# Changing the side chains of a minibinder against a VOC domain-containing protein

The target was a VOC domain-containing protein from Pseudomonadota.

Target sequence: MLLYVTLGSNDLETAGAFYDRALAPLGLKRRKEDEVEIGYGAEGDVRCRLWVVTPFNREAATIGNGSMVALEAESRAAVDAFHAAALAGGGTDEGAPGLRPFHANFYAAYVRDPDGNKLSAVCERPE

Starting minibinder: GEEEVKKIYLKAFKVLEDYRKAREQGDEEGAKYYKSELKEAVKLFEDYFSKNPKANSNNIRLYKSFYRRVKRLVQ

Predicted structure:
Amino acid sequence: MLLYVTLGSNDLETAGAFYDRALAPLGLKRRKEDEVEIGYGAEGDVRCRLWVVTPFNREAATIGNGSMVALEAESRAAVDAFHAAALAGGGTDEGAPGLRPFHANFYAAYVRDPDGNKLSAVCERPE
Amino acid sequence: GEEEVKKIYLKAFKVLEDYRKAREQGDEEGAKYYKSELKEAVKLFEDYFSKNPKANSNNIRLYKSFYRRVKRLVQ
């Protein structure tokens, strides 16, 4: 089980506003914050699962080509809401909600955050 | 240019770490001292950005983001 992931940002105010909106349909909220990082997790989480950070080496964040974080969604409606909220929050469309050919019921949407980090929300429930 | 604000940023980052350590240890005098140093760093950032309004590299965005969050901390 993954413990947590970090995503680099060059503008934590903009990133925070984006993730507050985009992650809400997935049941994730801002749990911890200071001047160099913002942490997101579900209400019952002991620790944050996704962190948006000023890079540890104090240099500007860059994008890892080919990297993506996929987040679980409880429903296809949550995938749709994630995508709409991400775009409204300044994200970039990387794939509208829809079924993917990977296996049955793989319903996903893809976006990039304001720093260019790629994300998806995926629901695998039959609907 | 950009090296000037990088020096301000790196020094302010170190002062922020010292401020947090003082807070965690209950060192109120140390925290007050470091907070005043952060206020001075905010003034240096503001002077730089007022003189360089079109600067917009990834590094400049990072320094500006840090400045805004430190400014909120010390207000």
């Amino acid at each position: 089980m993954l413990l947590y992931v970090t995503l680099g940002s060059n503008d934590l105010e903009t990133a925070g506003a984006f993730y507050d909106r985009a992650l809400a349909p997935l049941g994730l909220k801002r749990r911890k914050e200071d001047e160099v990082e913002i942490g997101y997790g579900a209400e019952g989480d002991v620790r944050c699962r996704l962190w948006v950070v000023t890079p540890f080496n104090r240099e500007a964040a860059t994008i890892g080509n080919g990297s993506m974080v996929a987040l679980e969604a409880e429903s296809r409606a949550a995938v749709d809401a994630f995508h709409a909220a991400a775009l409204a929050g300044g994200g970039t469309d990387e794939g509208a909600p829809g079924l993917r050919p990977f296996h049955a019921n793989f319903y996903a949407a893809y976006v990039r955050d304001p720093d260019g980090n790629k994300l998806s929300a995926v629901c695998e429930r039959p609907e | 240019g950009e090296e000037e604000v990088k020096k301000i940023y790196l020094k302010a980052f170190k002062v922020l770490e010292d401020y947090r350590k003082a807070r965690e240890q209950g060192d109120e005098e140390g925290a007050k001292y470091y907070k005043s140093e952060l206020k001075e760093a905010v003034k240096l950032f503001e002077d730089y950005f007022s003189k360089n309004p079109k600067a917009n590299s990834n590094n400049i965005r990072l320094y500006k983001s840090f400045y805004r969050r430190v400014k909120r901390l010390v207000q």

All structures and shifts in binding described here came from computation, not measurement.

1. The first trial made F13W and K14D in binder helix 1. F13 lay against target V36 and R58, while K14 had no lasting contact. The predicted result was a gain in affinity, and the variant became the baseline. W13 kept both contacts and reached target T54, and D14 formed a salt bridge with target R58. The larger ring, the complementary charge or both may have helped.

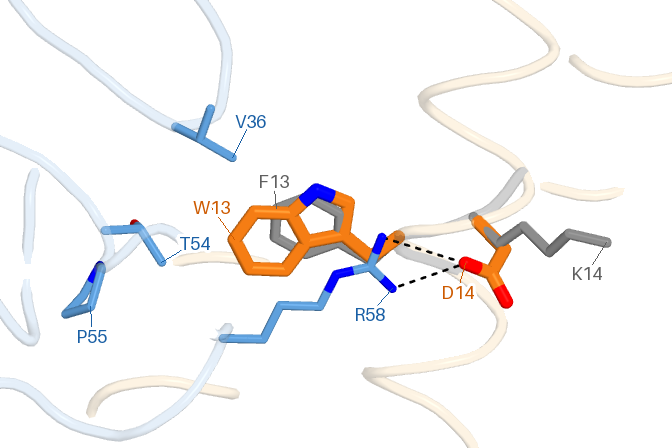
F13W and K14D beside target V36, T54, P55 and R58, with old side chains gray, new ones orange and target residues blue. In every panel, a dashed line is a polar contact in that particular model; the text follows the consensus of the predictions, so the two can differ.

2. L10D in helix 1 and R61A in helix 3 replaced residues resting on target R58 and N10, respectively. One would expect this variant to bind about as tightly as the baseline, which was kept. Both new residues only grazed their partners, and binder K6 lost its salt bridge with target E59, suggesting that these interactions contributed little.

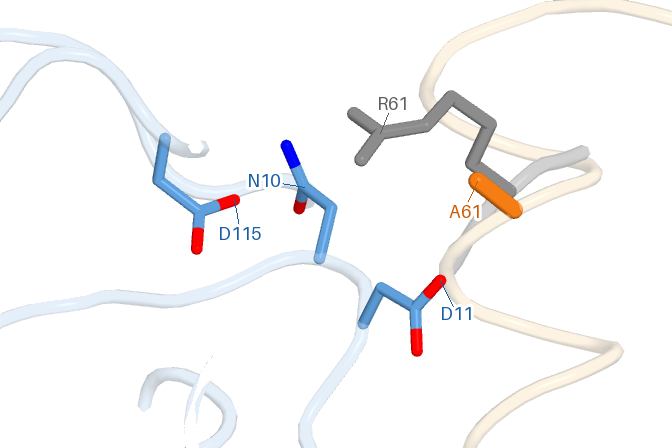
R61A with target N10, D11 and D115.

3. K6L and R20M changed two basic residues of helix 1: K6 paired with target E59, and R20 with target D34 and E35. Carrying both, the design was probably a weaker binder than the baseline, by prediction, and was dropped. L6 made no steady contact and M20 only brushed the two acids. Since the K6 bridge had seemed dispensable in trial 2, the lost charge at position 20 was the likelier cause.

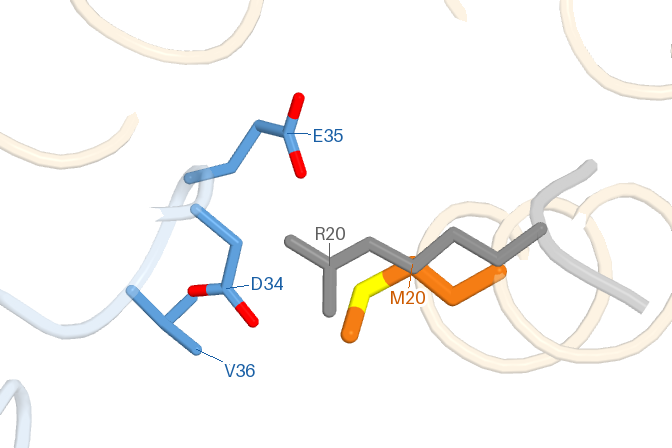
R20M with target D34, E35 and V36.

4. E17Q in helix 1 came with R69K in helix 3. E17 paired with target R58. R69 formed salt bridges with target E13 and E33, lay against L12 and E35, and hydrogen-bonded to the backbone of D34 and E35. The variant was modelled to engage the target far less tightly than the baseline. Q17 lost its bridge, and K69 merely rested on target E35. Lysine probably could not reproduce the network of arginine's branched tip, although E17Q may have contributed.

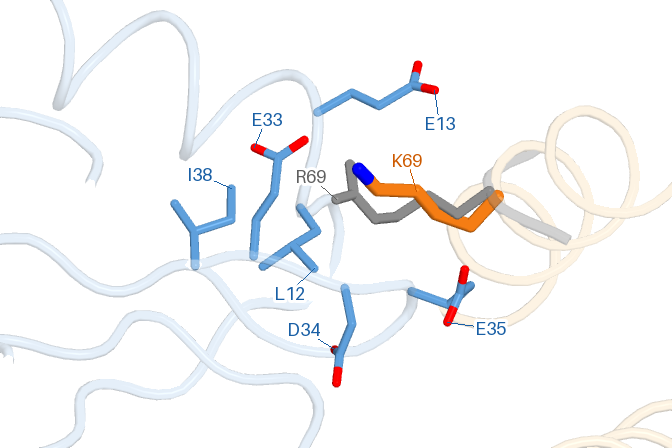
R69K with target L12, E13, E33, D34 and E35.

5. This trial combined Y9F, W13Y and D18L in helix 1 with R61T. Y9 hydrogen-bonded to the backbone of target R58, W13 touched target V36, T54 and R58, R61 touched target N10, and D18 had no partner. Predicted affinity was roughly level, so the baseline stayed. F9 lost the hydrogen bond and Y13 lost T54, but their other packing survived, as did that of T61. Retaining aromatic rings may have been enough.

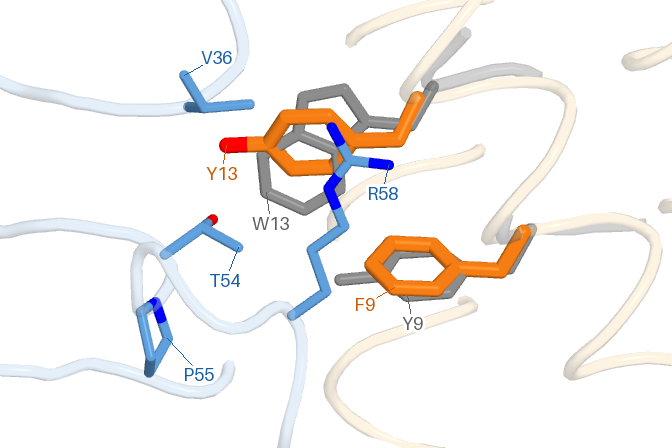
W13Y and Y9F with target V36, T54 and R58.

6. L16R and R20H altered helix 1 where L16 touched target E35 and R20 paired with target D34 and E35. Tighter binding would be expected of this variant, which became the baseline. R16 took over both salt bridges and lay against target E35 and V36, while H20 hydrogen-bonded to E35. Position 16 may be the better place from which to offer this acidic patch a positive charge.

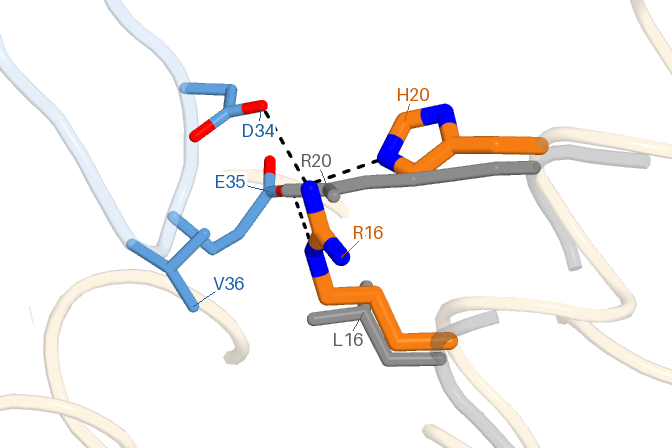
L16R and R20H with target D34, E35 and V36.

7. N58E and L62W were made in helix 3. Binder N58 grazed target N10, while L62 shared a backbone hydrogen bond with N10 and nestled among target N10, T54, E59 and A60. With these changes, the design was predicted to be a far weaker binder than the baseline. It could not be placed reliably on the target, so no contacts explain the loss, though tryptophan may have been too bulky.

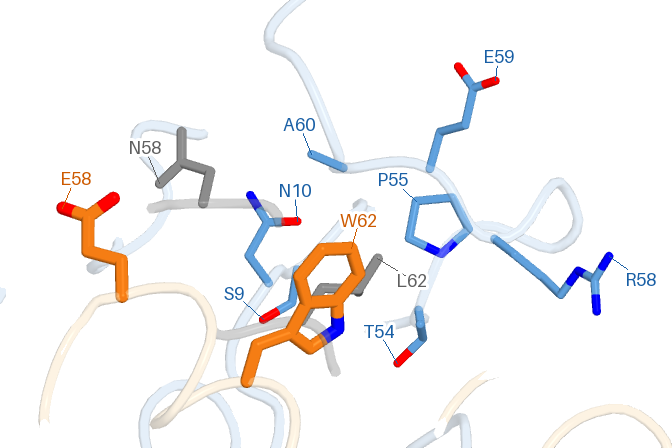
L62W and N58E with target N10, T54, E59 and A60.

8. D14A, N58A, L62P and R69K came together, altering the bridge to target R58, contacts around target N10 and the network around target E33. The binder bearing them was computed to engage far less tightly than the baseline. Its position on the target was again uncertain. Proline can distort a helix, but any of the changes could have contributed.

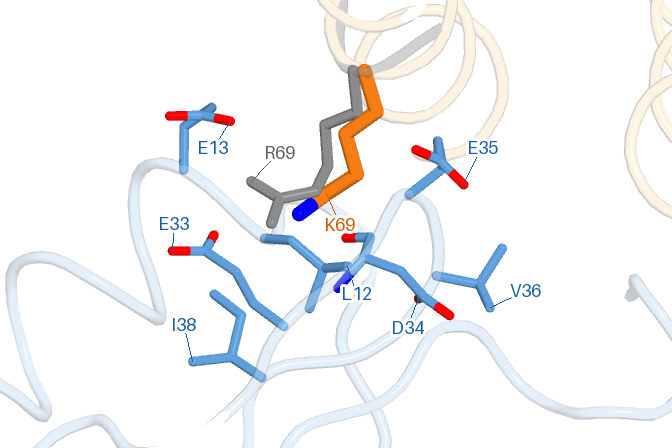
R69K, with the variant laid onto the earlier design's pose, near target E13, E33, D34 and E35.

9. K6Q, N58S, L62R and R69A replaced the partner of target E59, two neighbours of target N10 and the arginine spanning target E13 and E33. The prediction was a large loss of affinity against the baseline. S58 packed against N10 and R62 added a hydrogen bond to it, but Q6 lost its bridge and A69 touched only target E35. The new contacts apparently could not offset what was removed.

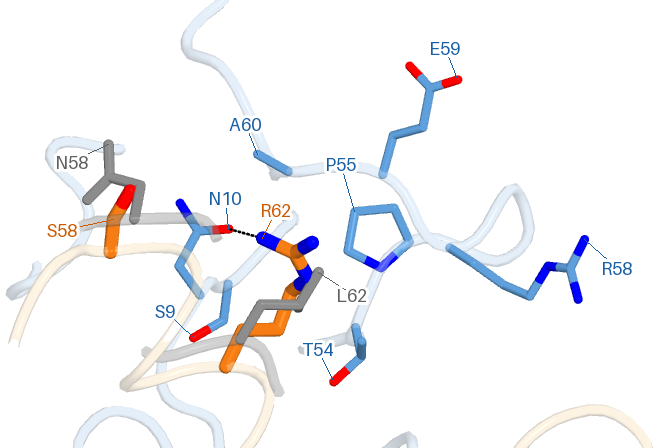
L62R and N58S with target N10, T54 and A60.

10. L62K and L73K put lysines in helix 3, where L62 sat between target N10, T54, E59 and A60 and L73 leaned on target E35. One would expect weaker binding than the baseline's. K62 gained a hydrogen bond to the backbone of target R58 but left A60. K73 formed a salt bridge with E35, whose backbone bond to binder R69 disappeared. Partly burying charges may have cost more than the new bonds returned.

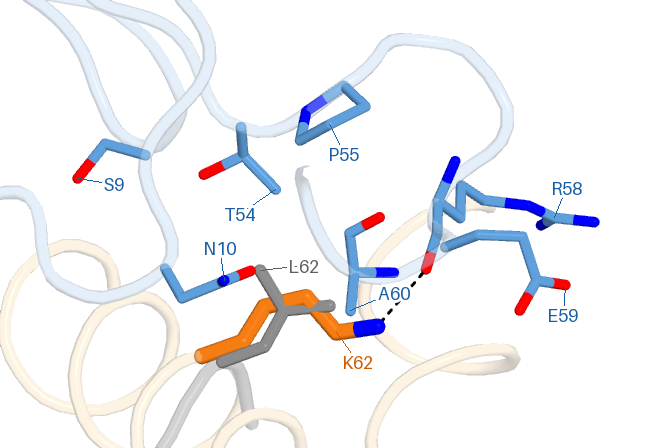
L62K with target N10, T54, R58 and A60.

11. L10D and Q25A in helix 1 joined N59S and L62V in helix 3. L10 touched target R58, Q25 had no partner, N59 grazed target A60, and L62 occupied the site beside target N10. Carrying these, the design was predicted to be a stronger binder and became the baseline. D10 made a backbone hydrogen bond with target R58, while V62 kept N10 and A60 but left T54 and E59. A25 and S59 added no contacts. The cause was unclear, especially as L10D had brought no gain alongside R61A.

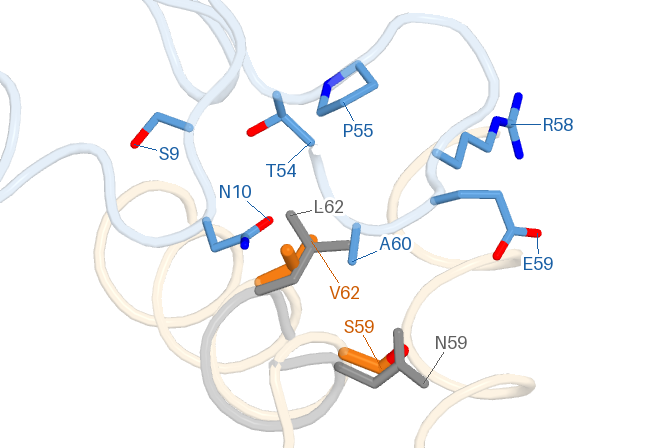
L62V and N59S with target N10, T54, E59 and A60.

12. D14L and N58D changed a salt-bridge partner of target R58 and a residue skimming target N10 and A60. This binder was modelled to hold the target less tightly than the baseline. L14 had no stable contact, and D58 remained peripheral. Binder D10 traded its hydrogen bond for a salt bridge with R58, which seemingly did not make up for losing D14.

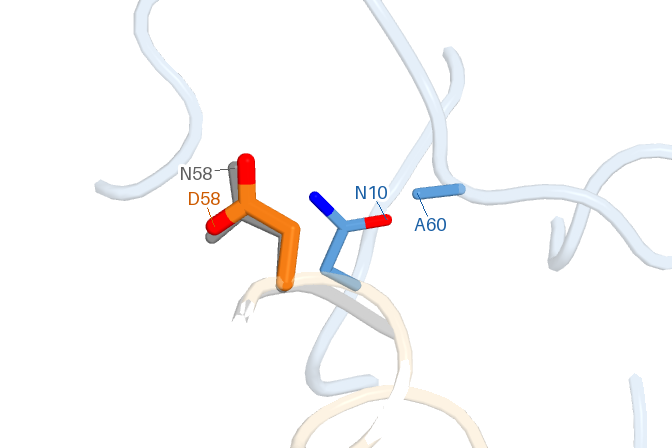
N58D with target N10 and A60.

13. R61V and R69K replaced arginines facing target N10 and the acidic patch around target E33, respectively. Predicted affinity fell far below the baseline's. V61 still touched N10. K69 kept a bridge to E33 but lost target E13, L12, I38 and the D34 backbone. Because position 61 had tolerated other replacements, R69K was the likely cause.

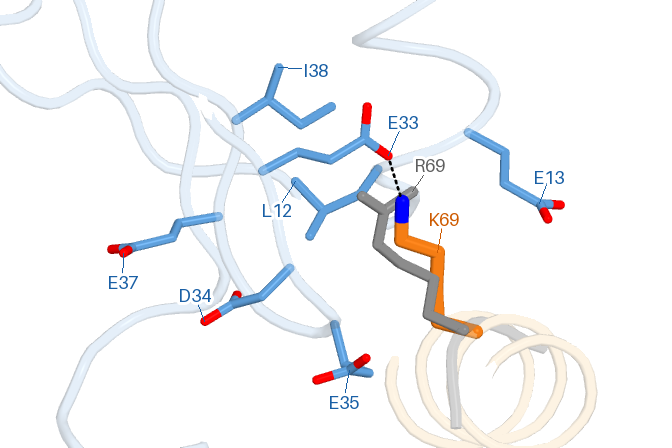
R69K with target L12, E13, E33, D34 and I38.

14. S59M and R69A changed a residue just reaching target A60 and that same networked arginine. The variant would be expected to bind more weakly than the baseline. M59 settled against target E59 and A60, while A69 retained only target E35. The added packing may have softened the loss of the arginine's bonds.

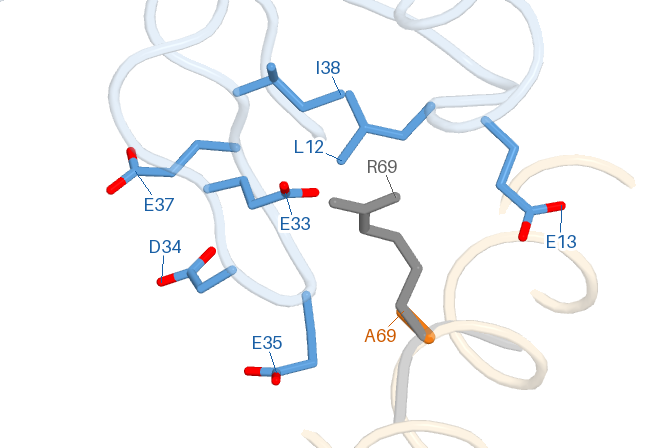
R69A with target E13, E33, D34 and E35.

15. W13R and H20R replaced the ring covering target V36, T54 and R58 and the histidine bonded to target E35. With both, the design was computed to be a much weaker binder than the baseline. R13 lost T54 and brought positive charge beside target R58, so repulsion was a plausible cause. R20 found no steady partner, perhaps because binder R16 now occupied the nearby acids.

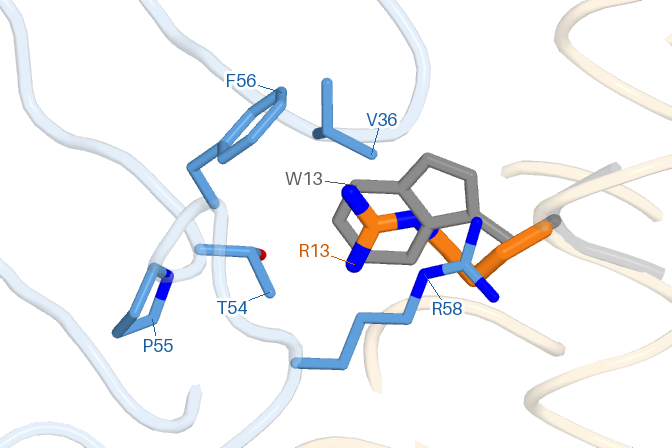
W13R with target V36, T54 and R58.

16. This trial made D14R, R16L, K51S and N58D. D14 paired with target R58 and R16 with target D34 and E35; K51 in helix 2 had no partner, and N58 skimmed target N10 and A60. The binder was predicted to engage less tightly than the baseline. R14 faced a like charge and L16 only packed against E35, while S51 and D58 gained nothing. Undoing the charge pairs probably explained the decline.

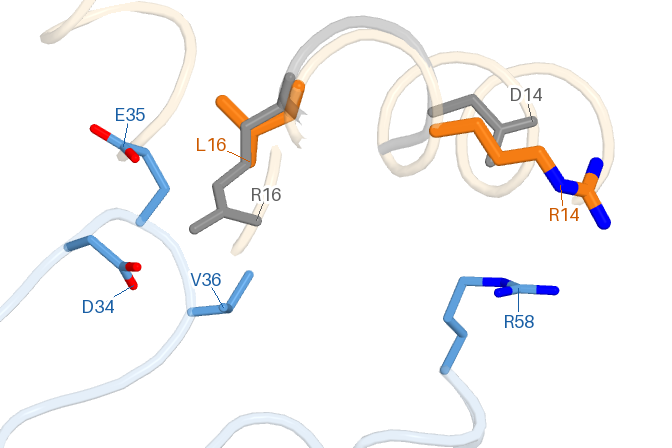
R16L and D14R with target D34, E35, V36 and R58.

17. N58P and S65G altered helix 3, where N58 was peripheral and S65 touched target D11 and hydrogen-bonded to the backbone of target L12. The computed outcome was an affinity loss against the baseline. G65 lost both interactions, and P58 only brushed target A60. The missing bond may have mattered, and both glycine and proline can destabilize helices.

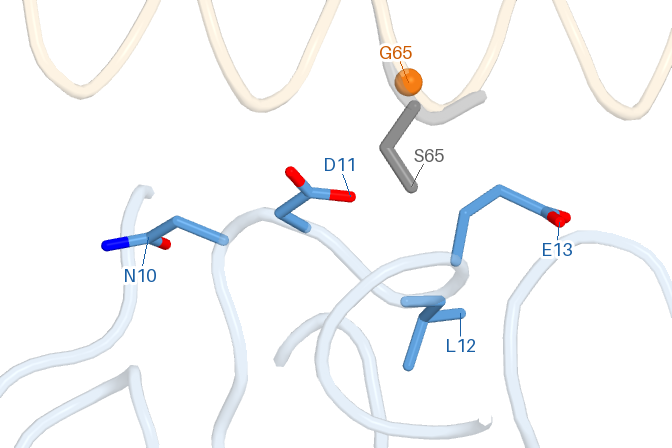
S65G with target N10, D11, L12 and E13.

18. D14S came with F66M, R69K and L73F in helix 3. D14 paired with target R58, F66 covered target E35 and V36, R69 held its network, and L73 touched E35. One would expect far weaker binding than the baseline's. S14 hydrogen-bonded to R58, M66 and F73 made only glancing contact, and K69 again lost much of the network. Every variant with R69K fared far worse, which implicated it, although it was never tried alone.

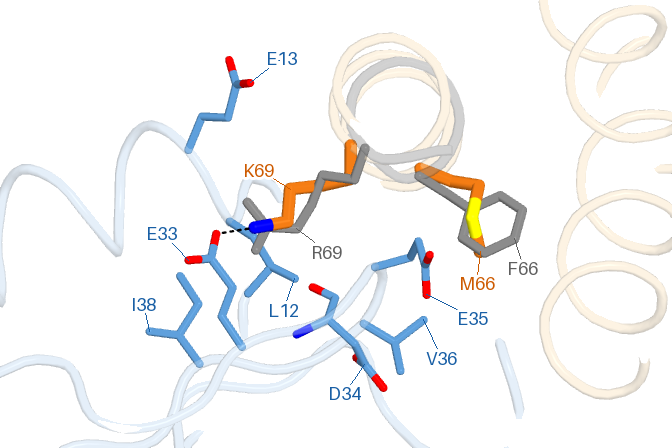
R69K and F66M with target E13, E33, E35 and V36.

The best design came from trial 11 and carried L10D, F13W, K14D, L16R, R20H, Q25A, N59S and L62V. It was predicted to bind far better than the starting design, with a confidently modelled interface.

Final sequence: GEEEVKKIYDKAWDVREDYHKAREAGDEEGAKYYKSELKEAVKLFEDYFSKNPKANSNSIRVYKSFYRRVKRLVQ

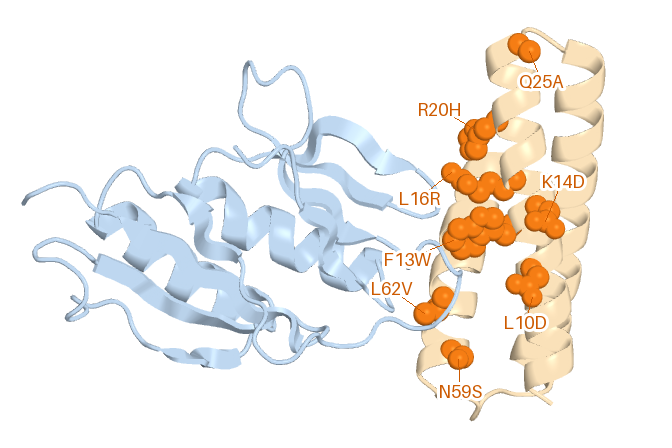
The whole final complex, with the target pale blue, the binder pale orange and side chains that differ from the start as orange spheres.

The predictions favor a binder that matches two oppositely charged parts of this target. Around target R58, they favor aromatic rings at binder positions 9 and 13 and aspartate at 14, with another accepted at 10. Toward target E13, E33, D34 and E35, they favor arginine above all at 69 and also at 16, supported by H20, R72 and nonpolar packing from F66, V70 and L73. Near target N10 to L12, they favor a modest aliphatic residue at 62 and serine at 65, while 61 is permissive. The changes to avoid, judging from variants that each carried several, are replacing R69, even with lysine, putting positive charge at 13 or 14, placing tryptophan, proline or a basic residue at 62, and introducing helix-breaking residues elsewhere in helix 3.